# Side-chain replacements in a minibinder against a Streptomyces Aha1-like protein

The target was the Activator of Hsp90 ATPase homologue 1/2-like C-terminal domain-containing protein from Streptomyces, possibly a single domain of it.

Target sequence: MSRTLPHPAAAVWDFISGPEGIALWLGPGAVLIPERGAPYRTAQGVTGEVRGHRPAERIRVTHGTTTVQIALAPAAAGARTTLRFHQEHLASAQERERQRAHWQQVMDQVAIALDRR

Starting binder sequence: MPPPSSEQLRDLLAMEQQEANEFVDYFRRRRAAAPGRSPAEAEEDEEFLDDFLSYNRQMEEEIEELL

Structure prediction before any mutation:
Amino acid sequence: MSRTLPHPAAAVWDFISGPEGIALWLGPGAVLIPERGAPYRTAQGVTGEVRGHRPAERIRVTHGTTTVQIALAPAAAGARTTLRFHQEHLASAQERERQRAHWQQVMDQVAIALDRR
Amino acid sequence: MPPPSSEQLRDLLAMEQQEANEFVDYFRRRRAAAPGRSPAEAEEDEEFLDDFLSYNRQMEEEIEELL
Repeated sequence: MSRTLPHPAAAVWDFISGPEGIALWLGPGAVLIPERGAPYRTAQGVTGEVRGHRPAERIRVTHGTTTVQIALAPAAAGARTTLRFHQEHLASAQERERQRAHWQQVMDQVAIALDRR
Repeated sequence: MPPPSSEQLRDLLAMEQQEANEFVDYFRRRRAAAPGRSPAEAEEDEEFLDDFLSYNRQMEEEIEELL
């Protein structure tokens, strides 16, 4: 799932890596320590660890038996940003289709929140 | 919702492939422009790329099976 947003990468990163963004894409209650191997836990009891945390470029975490990957790339000479959500190691195509709908909803909420800023 | 047509599936495949290729090109240019990575950074770069390519391949295979 990807979308090119009318915001520079620093603005998109500040939201995605902040508490409001993390609550949207990972789950409420999660706090990410920007170190490989650092654990996290959501309010719903999902656990995982940070696999990568590169300012203005990407965040990678485990999420149960899956991996969630967020990546940013500049567009339009830095005036815009392509934001991409991946969830890897899903057990089936049915689960992948459900997660596609989830990531569409997350992306819509991110776009709305960034536009309000 | 009605199932997607073969034309819609081919358009989805082409769009996803285009976006994936543009991102990989950007990532590779970033790596080439920023030498001096630590071993830990290099390992995470490879994990990212491996997961990124694996996701794209699996999605392509699933779309192709519907065609």

The 67-residue binder laid two helices across the target's strands. Its second helix brought acidic side chains to an arginine-rich patch, comprising the target's Arg36, Arg51, Arg54, Arg58 and Arg60, and continued past His86 and Glu88 to Arg96. Its first helix rested aromatic rings on the target's Ala71 to Pro74. All structures and outcomes here came from computational prediction rather than measurement, and real binding may differ.

## Trial 1: A42E

The binder's Ala42, in the second helix, had no lasting contact with the target. Glutamate was predicted to be tolerated, with essentially no change, and was not kept. It found no partner either, suggesting that extra negative charge does little unless it reaches an arginine.

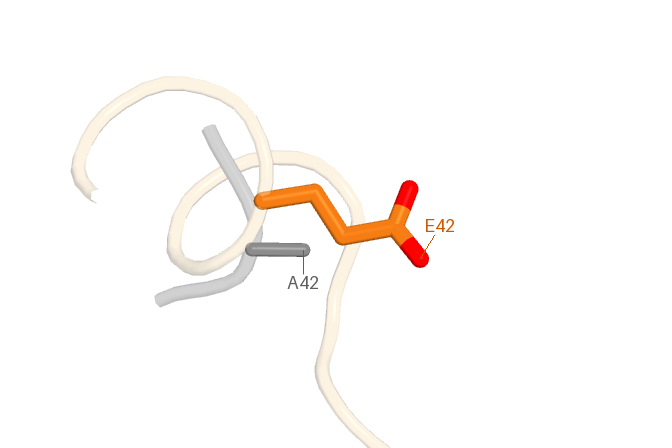
A42E, with no target residue near enough to draw; close-ups show old side chains in gray, new ones in orange and target residues in blue. Each close-up shows one of several predicted models, with close polar atoms joined by dashes; some don't hold up in repeat predictions, and the text doesn't count them.

## Trial 2: F48Y

The binder's Phe48, in the second helix, lay against the target's Arg58, Arg60, Gln69 and Ala71. Tyrosine was predicted to destabilize the complex. The variant could not be placed reliably, but the added hydroxyl may have lacked room or a hydrogen-bonding partner.

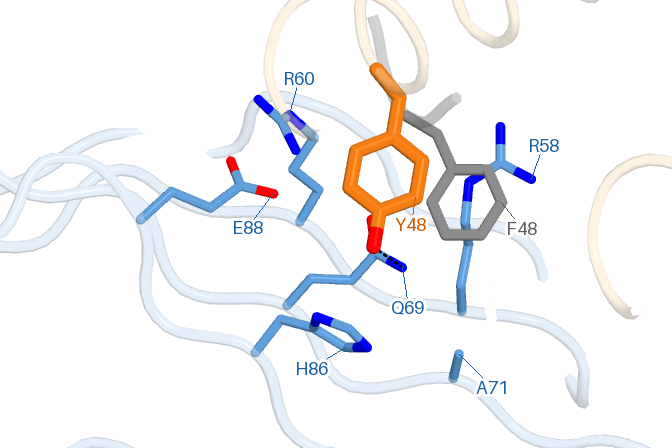
F48Y beside the target's Arg58, Arg60, Gln69 and Ala71.

## Trial 3: R30S, E41D and F48L

In the binder's first helix, Arg30 formed a salt bridge with the target's Glu57. In the second, Glu41 touched the target's Arg54 and shared a backbone hydrogen bond with it, while Phe48 lay between Arg58 and Ala71. Together, the replacements were predicted to be damaging. The binding geometry became uncertain, and neither the lost positive charge, the shorter acid nor the missing ring could be blamed alone.

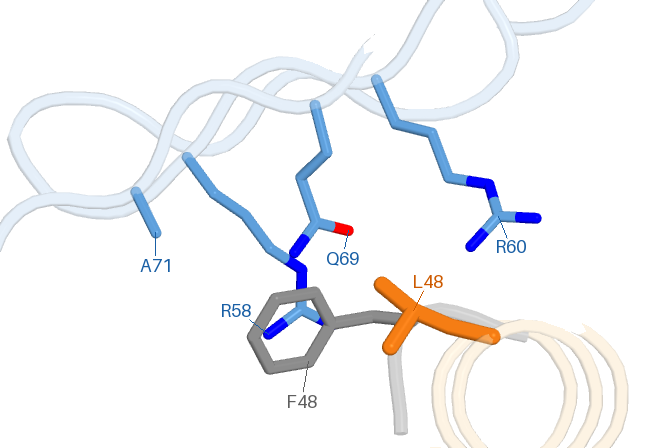
F48L with the target's Arg58, Arg60, Gln69 and Ala71.

## Trial 4: A20S, R30Y and F48H

The binder's Ala20, in the first helix, grazed the target's Arg84; it was replaced along with Arg30, the partner of Glu57, and Phe48, the ring beside Arg60. This combination was predicted to destabilize the complex, and no dependable arrangement emerged. Histidine may be too polar for position 48, although the accompanying replacements prevented a firm conclusion.

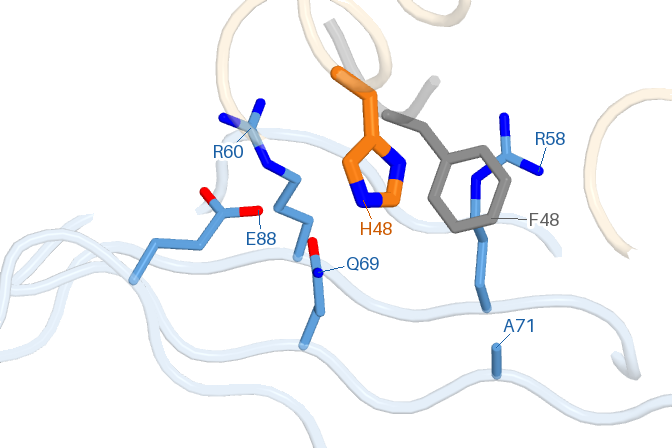
F48H near the target's Arg58, Arg60, Gln69 and Ala71.

## Trial 5: E41P

The binder's Glu41 met the target's Arg54 near the start of the second helix. Proline was predicted to be tolerated but offered no gain, so the starting design stayed. Pro41 only brushed Arg54. The binder's Asp45 lost its salt bridge to that arginine, while its Glu47 gained a backbone hydrogen bond with the target's Arg60. Proline often fits a helix's first turn, which may explain the tolerance.

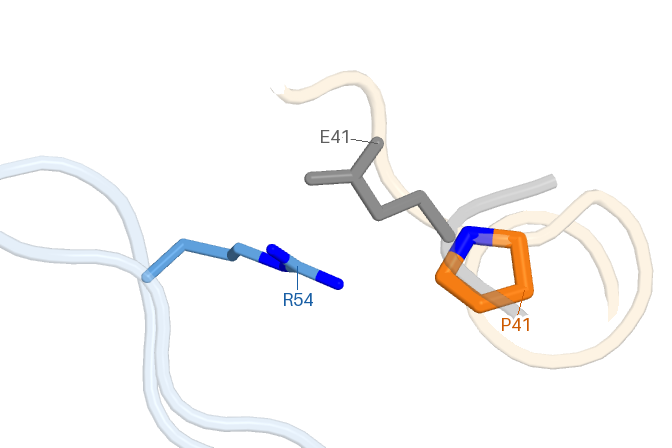
E41P next to the target's Arg54.

## Trial 6: E43M

The binder's Glu43, in the second helix, formed a salt bridge with Arg36 in a target loop. Methionine was predicted to stabilize the complex, making this the best design so far. Met43 scarcely reached Arg36, and the binder's Glu41 lost its backbone hydrogen bond to Arg54. The binder's Arg31 paired with the target's Glu57 but also approached the like-charged Arg54 and Arg58. These contacts did not clearly explain the gain, though the old bridge may have been redundant, since the binder's Glu47 also engaged Arg36.

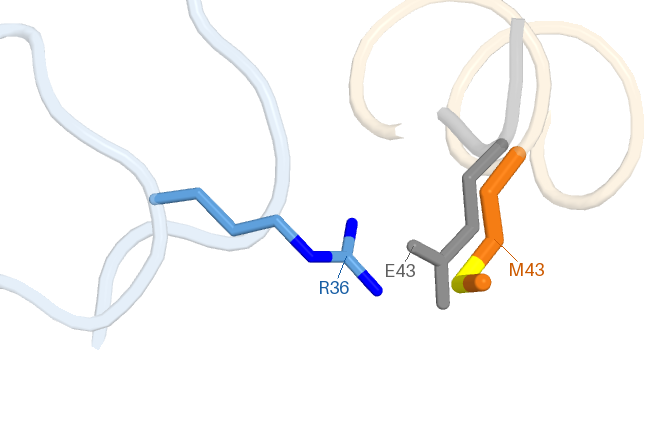
E43M beside the target's Arg36.

## Trial 7: Y55D

The binder's Tyr55, in the second helix, rested against the target's His86 and Glu88 and hydrogen-bonded to the backbone of its Met1. The prediction for aspartate was severely damaging, with no trustworthy placement of the binder. In this sequence, a short acid apparently could not make up for the ring's contacts.

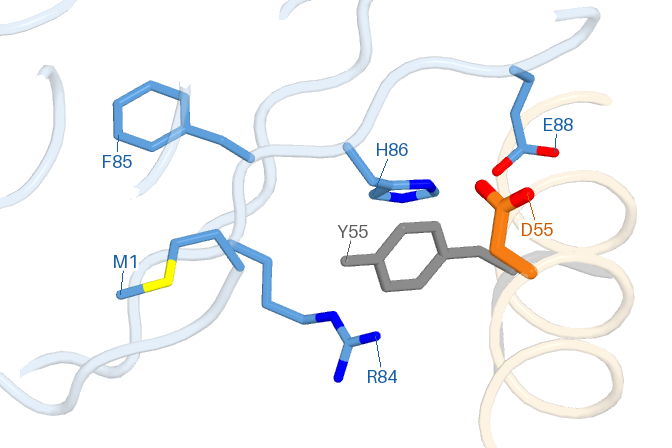
Y55D laid onto the earlier design's pose, near the target's Met1, His86 and Glu88.

## Trial 8: E47K and Q58R

Both replacements fell in the binder's second helix, where Glu47 formed salt bridges with the target's Arg36, Arg51 and Arg60, and Gln58 lightly touched its Glu88 and Arg96. The pair was predicted to destabilize the complex greatly, leaving the binder's position unresolved. Lysine facing clustered arginines was a likely source of repulsion, but the binder's new Arg58 could also have contributed.

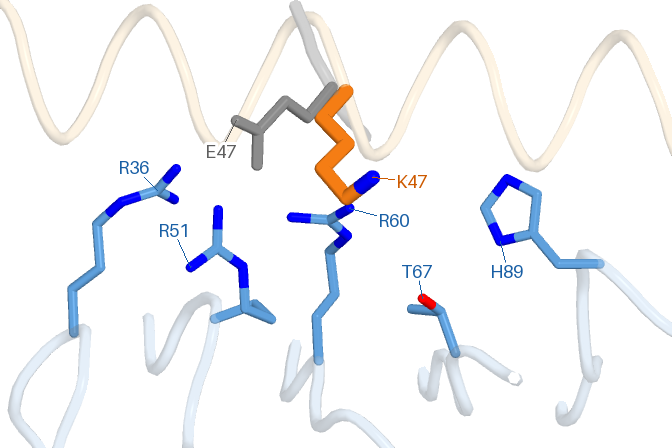
E47K laid onto the earlier design's pose, with the target's Arg36, Arg51 and Arg60.

## Trial 9: L12V, F52L and N56I

The binder's Leu12, in the first helix, made no persistent target contact. In the second helix, Phe52 leaned on the target's Arg84 and Asn56 hydrogen-bonded to it. These replacements were predicted to be highly advantageous, and all three joined Met43 in the best design so far.

Leu52 touched both Arg84 and His86, whereas Val12 and Ile56 had no steady partners. The binder's Glu16 gained a salt bridge to the target's Arg100, and its Phe27 settled against Glu57 and Arg58. Links from the binder's Glu19 to Ser2 and its Arg31 to Glu57 disappeared, as did Arg31's close approach to Arg54. The helices may have seated better, but no single replacement could be credited.

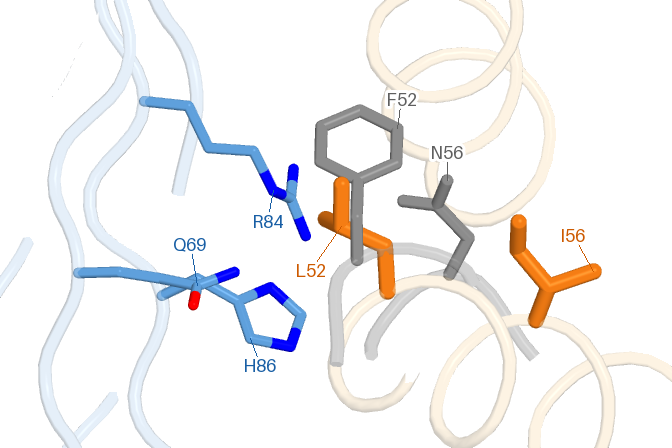
F52L and N56I with the target's Gln69, Arg84 and His86.

## Trial 10: E44D

The binder's Glu44, in the second helix, lay against the target's Gly52 and formed salt bridges with Arg54 and Arg58. Shortening it to aspartate was predicted to be very damaging, and the complex could not be modelled with confidence. Because the charge was unchanged, glutamate's reach probably mattered, although aspartate's weaker preference for helices may also have counted.

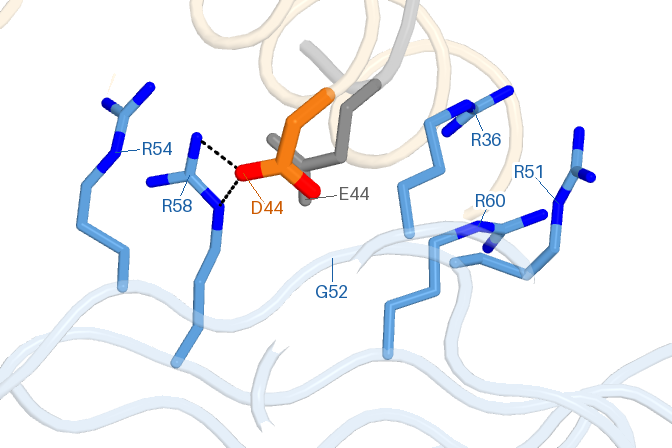
E44D among the target's Gly52, Arg54, Arg58 and Arg60.

## Trial 11: F23Y, A34G and M59V

The binder's Phe23, in the first helix, covered the target's Ala71, Leu72, Ala73, Thr82 and Arg84. Neither its loop residue Ala34 nor its second-helix Met59 held a steady contact. Replacing all three was predicted to destabilize the complex.

Tyr23 stayed over Ala71 to Ala73 and hydrogen-bonded to Leu72's backbone, while Gly34 and Val59 remained unengaged. The binder's Glu19 gained hydrogen bonds to Ser2 and Arg84, but its Phe27 left Glu57, Arg58 and Ala71. Lost packing, a looser loop or valine's poorer helix propensity could each have been responsible.

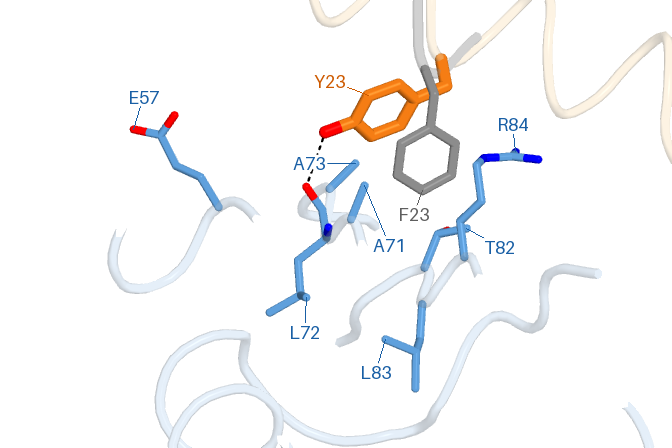
F23Y with the target's Ala71, Leu72, Ala73, Thr82 and Arg84.

## Trial 12: F23V and A40H

The binder's Phe23, spanning the target's Ala71 to Ala73, Thr82 and Arg84, was replaced together with second-helix Ala40, which skimmed Arg36. A large destabilization of the complex was predicted. Val23 reached only Arg84, His40 had no lasting partner, and the binder's Leu52 lost Arg84. Valine was probably too small to cover the alanine-rich surface, though its effect was not isolated.

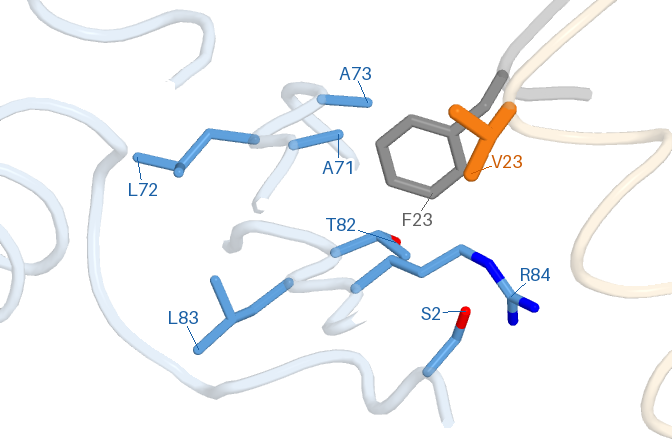
F23V facing the target's Ala71, Leu72, Ala73 and Arg84.

## Trial 13: F23Y and Y55D

The binder's Phe23 still covered the target's strand surface around Ala71, and its Tyr55 now rested on His86. The two replacements together were predicted to be advantageous and were carried into the best design so far.

The binder shifted. Tyr23 touched Ala71 and Arg84, while Asp55 hydrogen-bonded to His86, contacted Glu88 and formed a salt bridge with Arg96. The binder's Phe27 lost contacts, but its Pro4 reached Glu97 and its Leu9 met Ala93 and Gln94 on a target helix. Both replacements had appeared in unfavorable variants, so their value probably depended on the surrounding sequence and this new position.

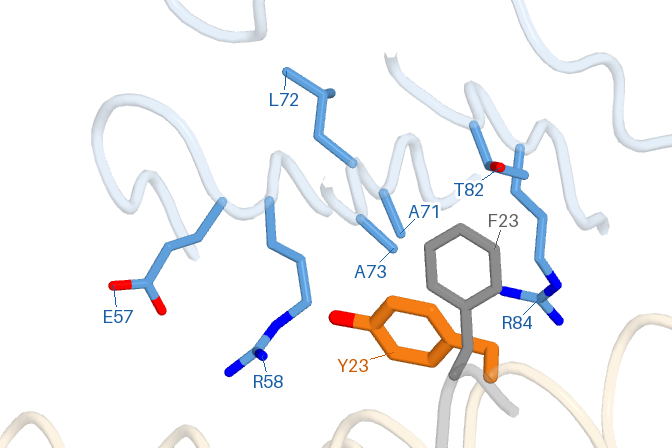
F23Y near the target's Ala71, Ala73 and Arg84.

## Trial 14: D55F

The binder's Asp55 engaged the target's His86, Glu88 and Arg96. Phenylalanine was predicted to destabilize the complex sharply. It lay against His86 and made a backbone hydrogen bond with Glu88, but could not supply the salt bridge. Despite gains farther along the first helix, the binder's Leu9 lost the target's Ala93, Gln94 and Glu97. Aspartate therefore seemed to support the shifted arrangement.

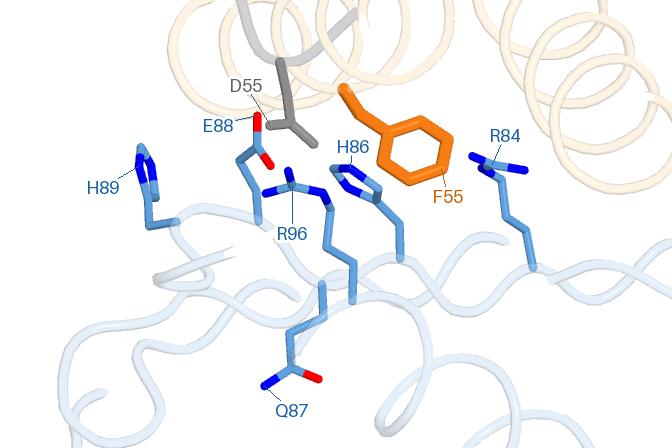
D55F with the target's His86, Glu88 and Arg96.

## Trial 15: E44K

The binder's Glu44 sat against the target's Gly52, now bridging to Arg54, Arg58 and Arg60. Reversing its charge was predicted to be highly damaging. No reliable binding geometry remained, plausibly because lysine exchanged attraction for repulsion. With the aspartate result, this suggested that both charge and length mattered.

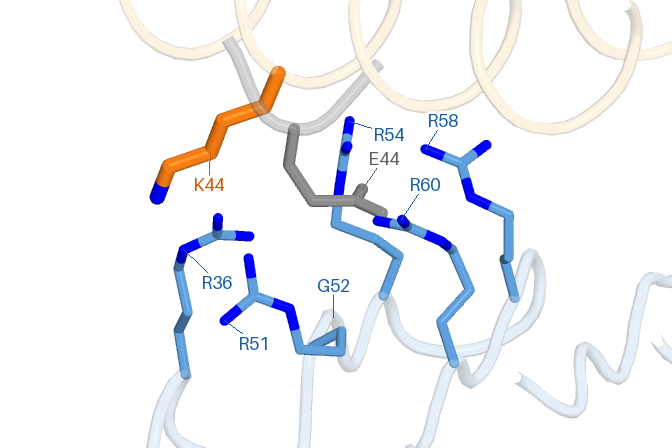
E44K laid onto the earlier design's pose, among the target's Arg54, Arg58 and Arg60.

## Trial 16: L52W

The binder's Leu52 touched the target's His86. Tryptophan was predicted to be damaging. It added contact with Gln69 and a backbone hydrogen bond with Glu88, and the binder's Glu19 and Glu22 gained links to Arg84. However, the binder's Glu41 lost its bridge to Arg54, and its Glu44 lost Gly52 and the bridge to Arg58. The bulky ring may have levered the helix away from the arginine patch.

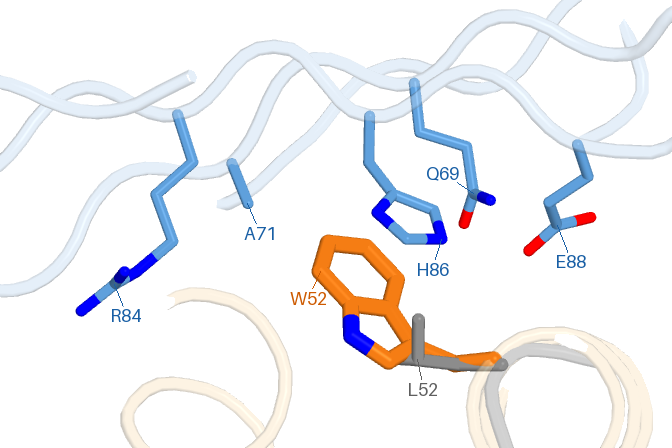
L52W beside the target's Gln69, His86 and Glu88.

## Trial 17: L66D

The binder's Leu66, at the end of the second helix, made only glancing contact with the target's Ala93. Aspartate was predicted to destabilize the complex substantially. Asp66 held no steady contact, the binder's Leu9 lost Gln94 and Glu97, and its Val12 lost Glu97. The small direct contact hardly explained this; leucine may have helped hold the binder's helices together against the target helix.

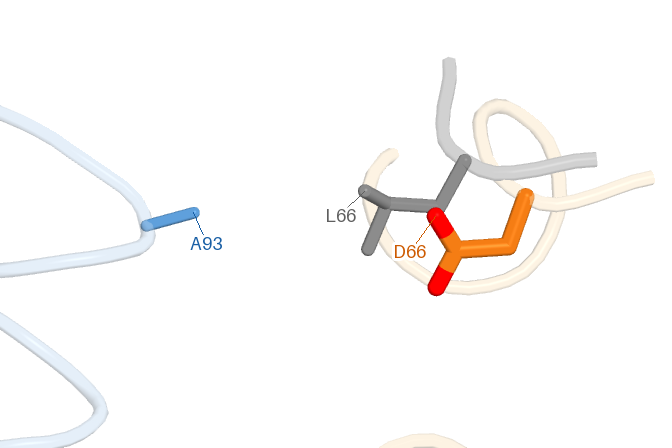
L66D near the target's Ala93.

## The final design and what the target wants

The best design overall came from trial 13 and carried L12V, F23Y, E43M, F52L, Y55D and N56I. Its interface was confidently modelled, and it was predicted to be far more advantageous than the start.

Final binder sequence: MPPPSSEQLRDVLAMEQQEANEYVDYFRRRRAAAPGRSPAEAMEDEEFLDDLLSDIRQMEEEIEELL

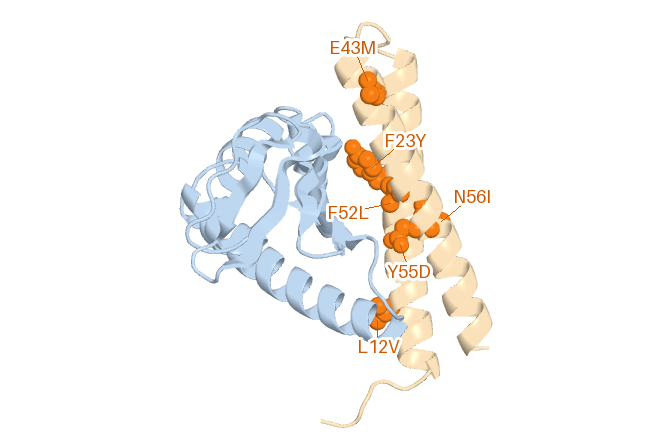
The final complex, with the target in pale blue, the binder in pale orange and side chains differing from the start as orange spheres.

The predictions favored acids aimed directly at the target's arginine patch, above all glutamate at binder position 44, supported by Asp45, Glu47 and Asp51. Beside them, they favored phenylalanine at 48 and a moderately sized hydrophobic residue such as leucine at 52. An aromatic ring at 23 appeared to suit the surface around the target's Ala71.

In the final arrangement, the predictions favored the binder's Asp55 between the target's His86 and Arg96, although that acid had fared badly in an earlier sequence. The binder's Leu9 and Val12 rested on the target helix around Glu97, its Glu16 and Glu19 paired with Arg100, and leucine at 66 appeared to give indirect support.

The predictions argued against a shortened acid at 44, positive charge at 44 and probably 47, tyrosine at 48, tryptophan at 52, phenylalanine at 55, aspartate at 66 and probably a small side chain at 23. Positions 41 to 43 were more forgiving.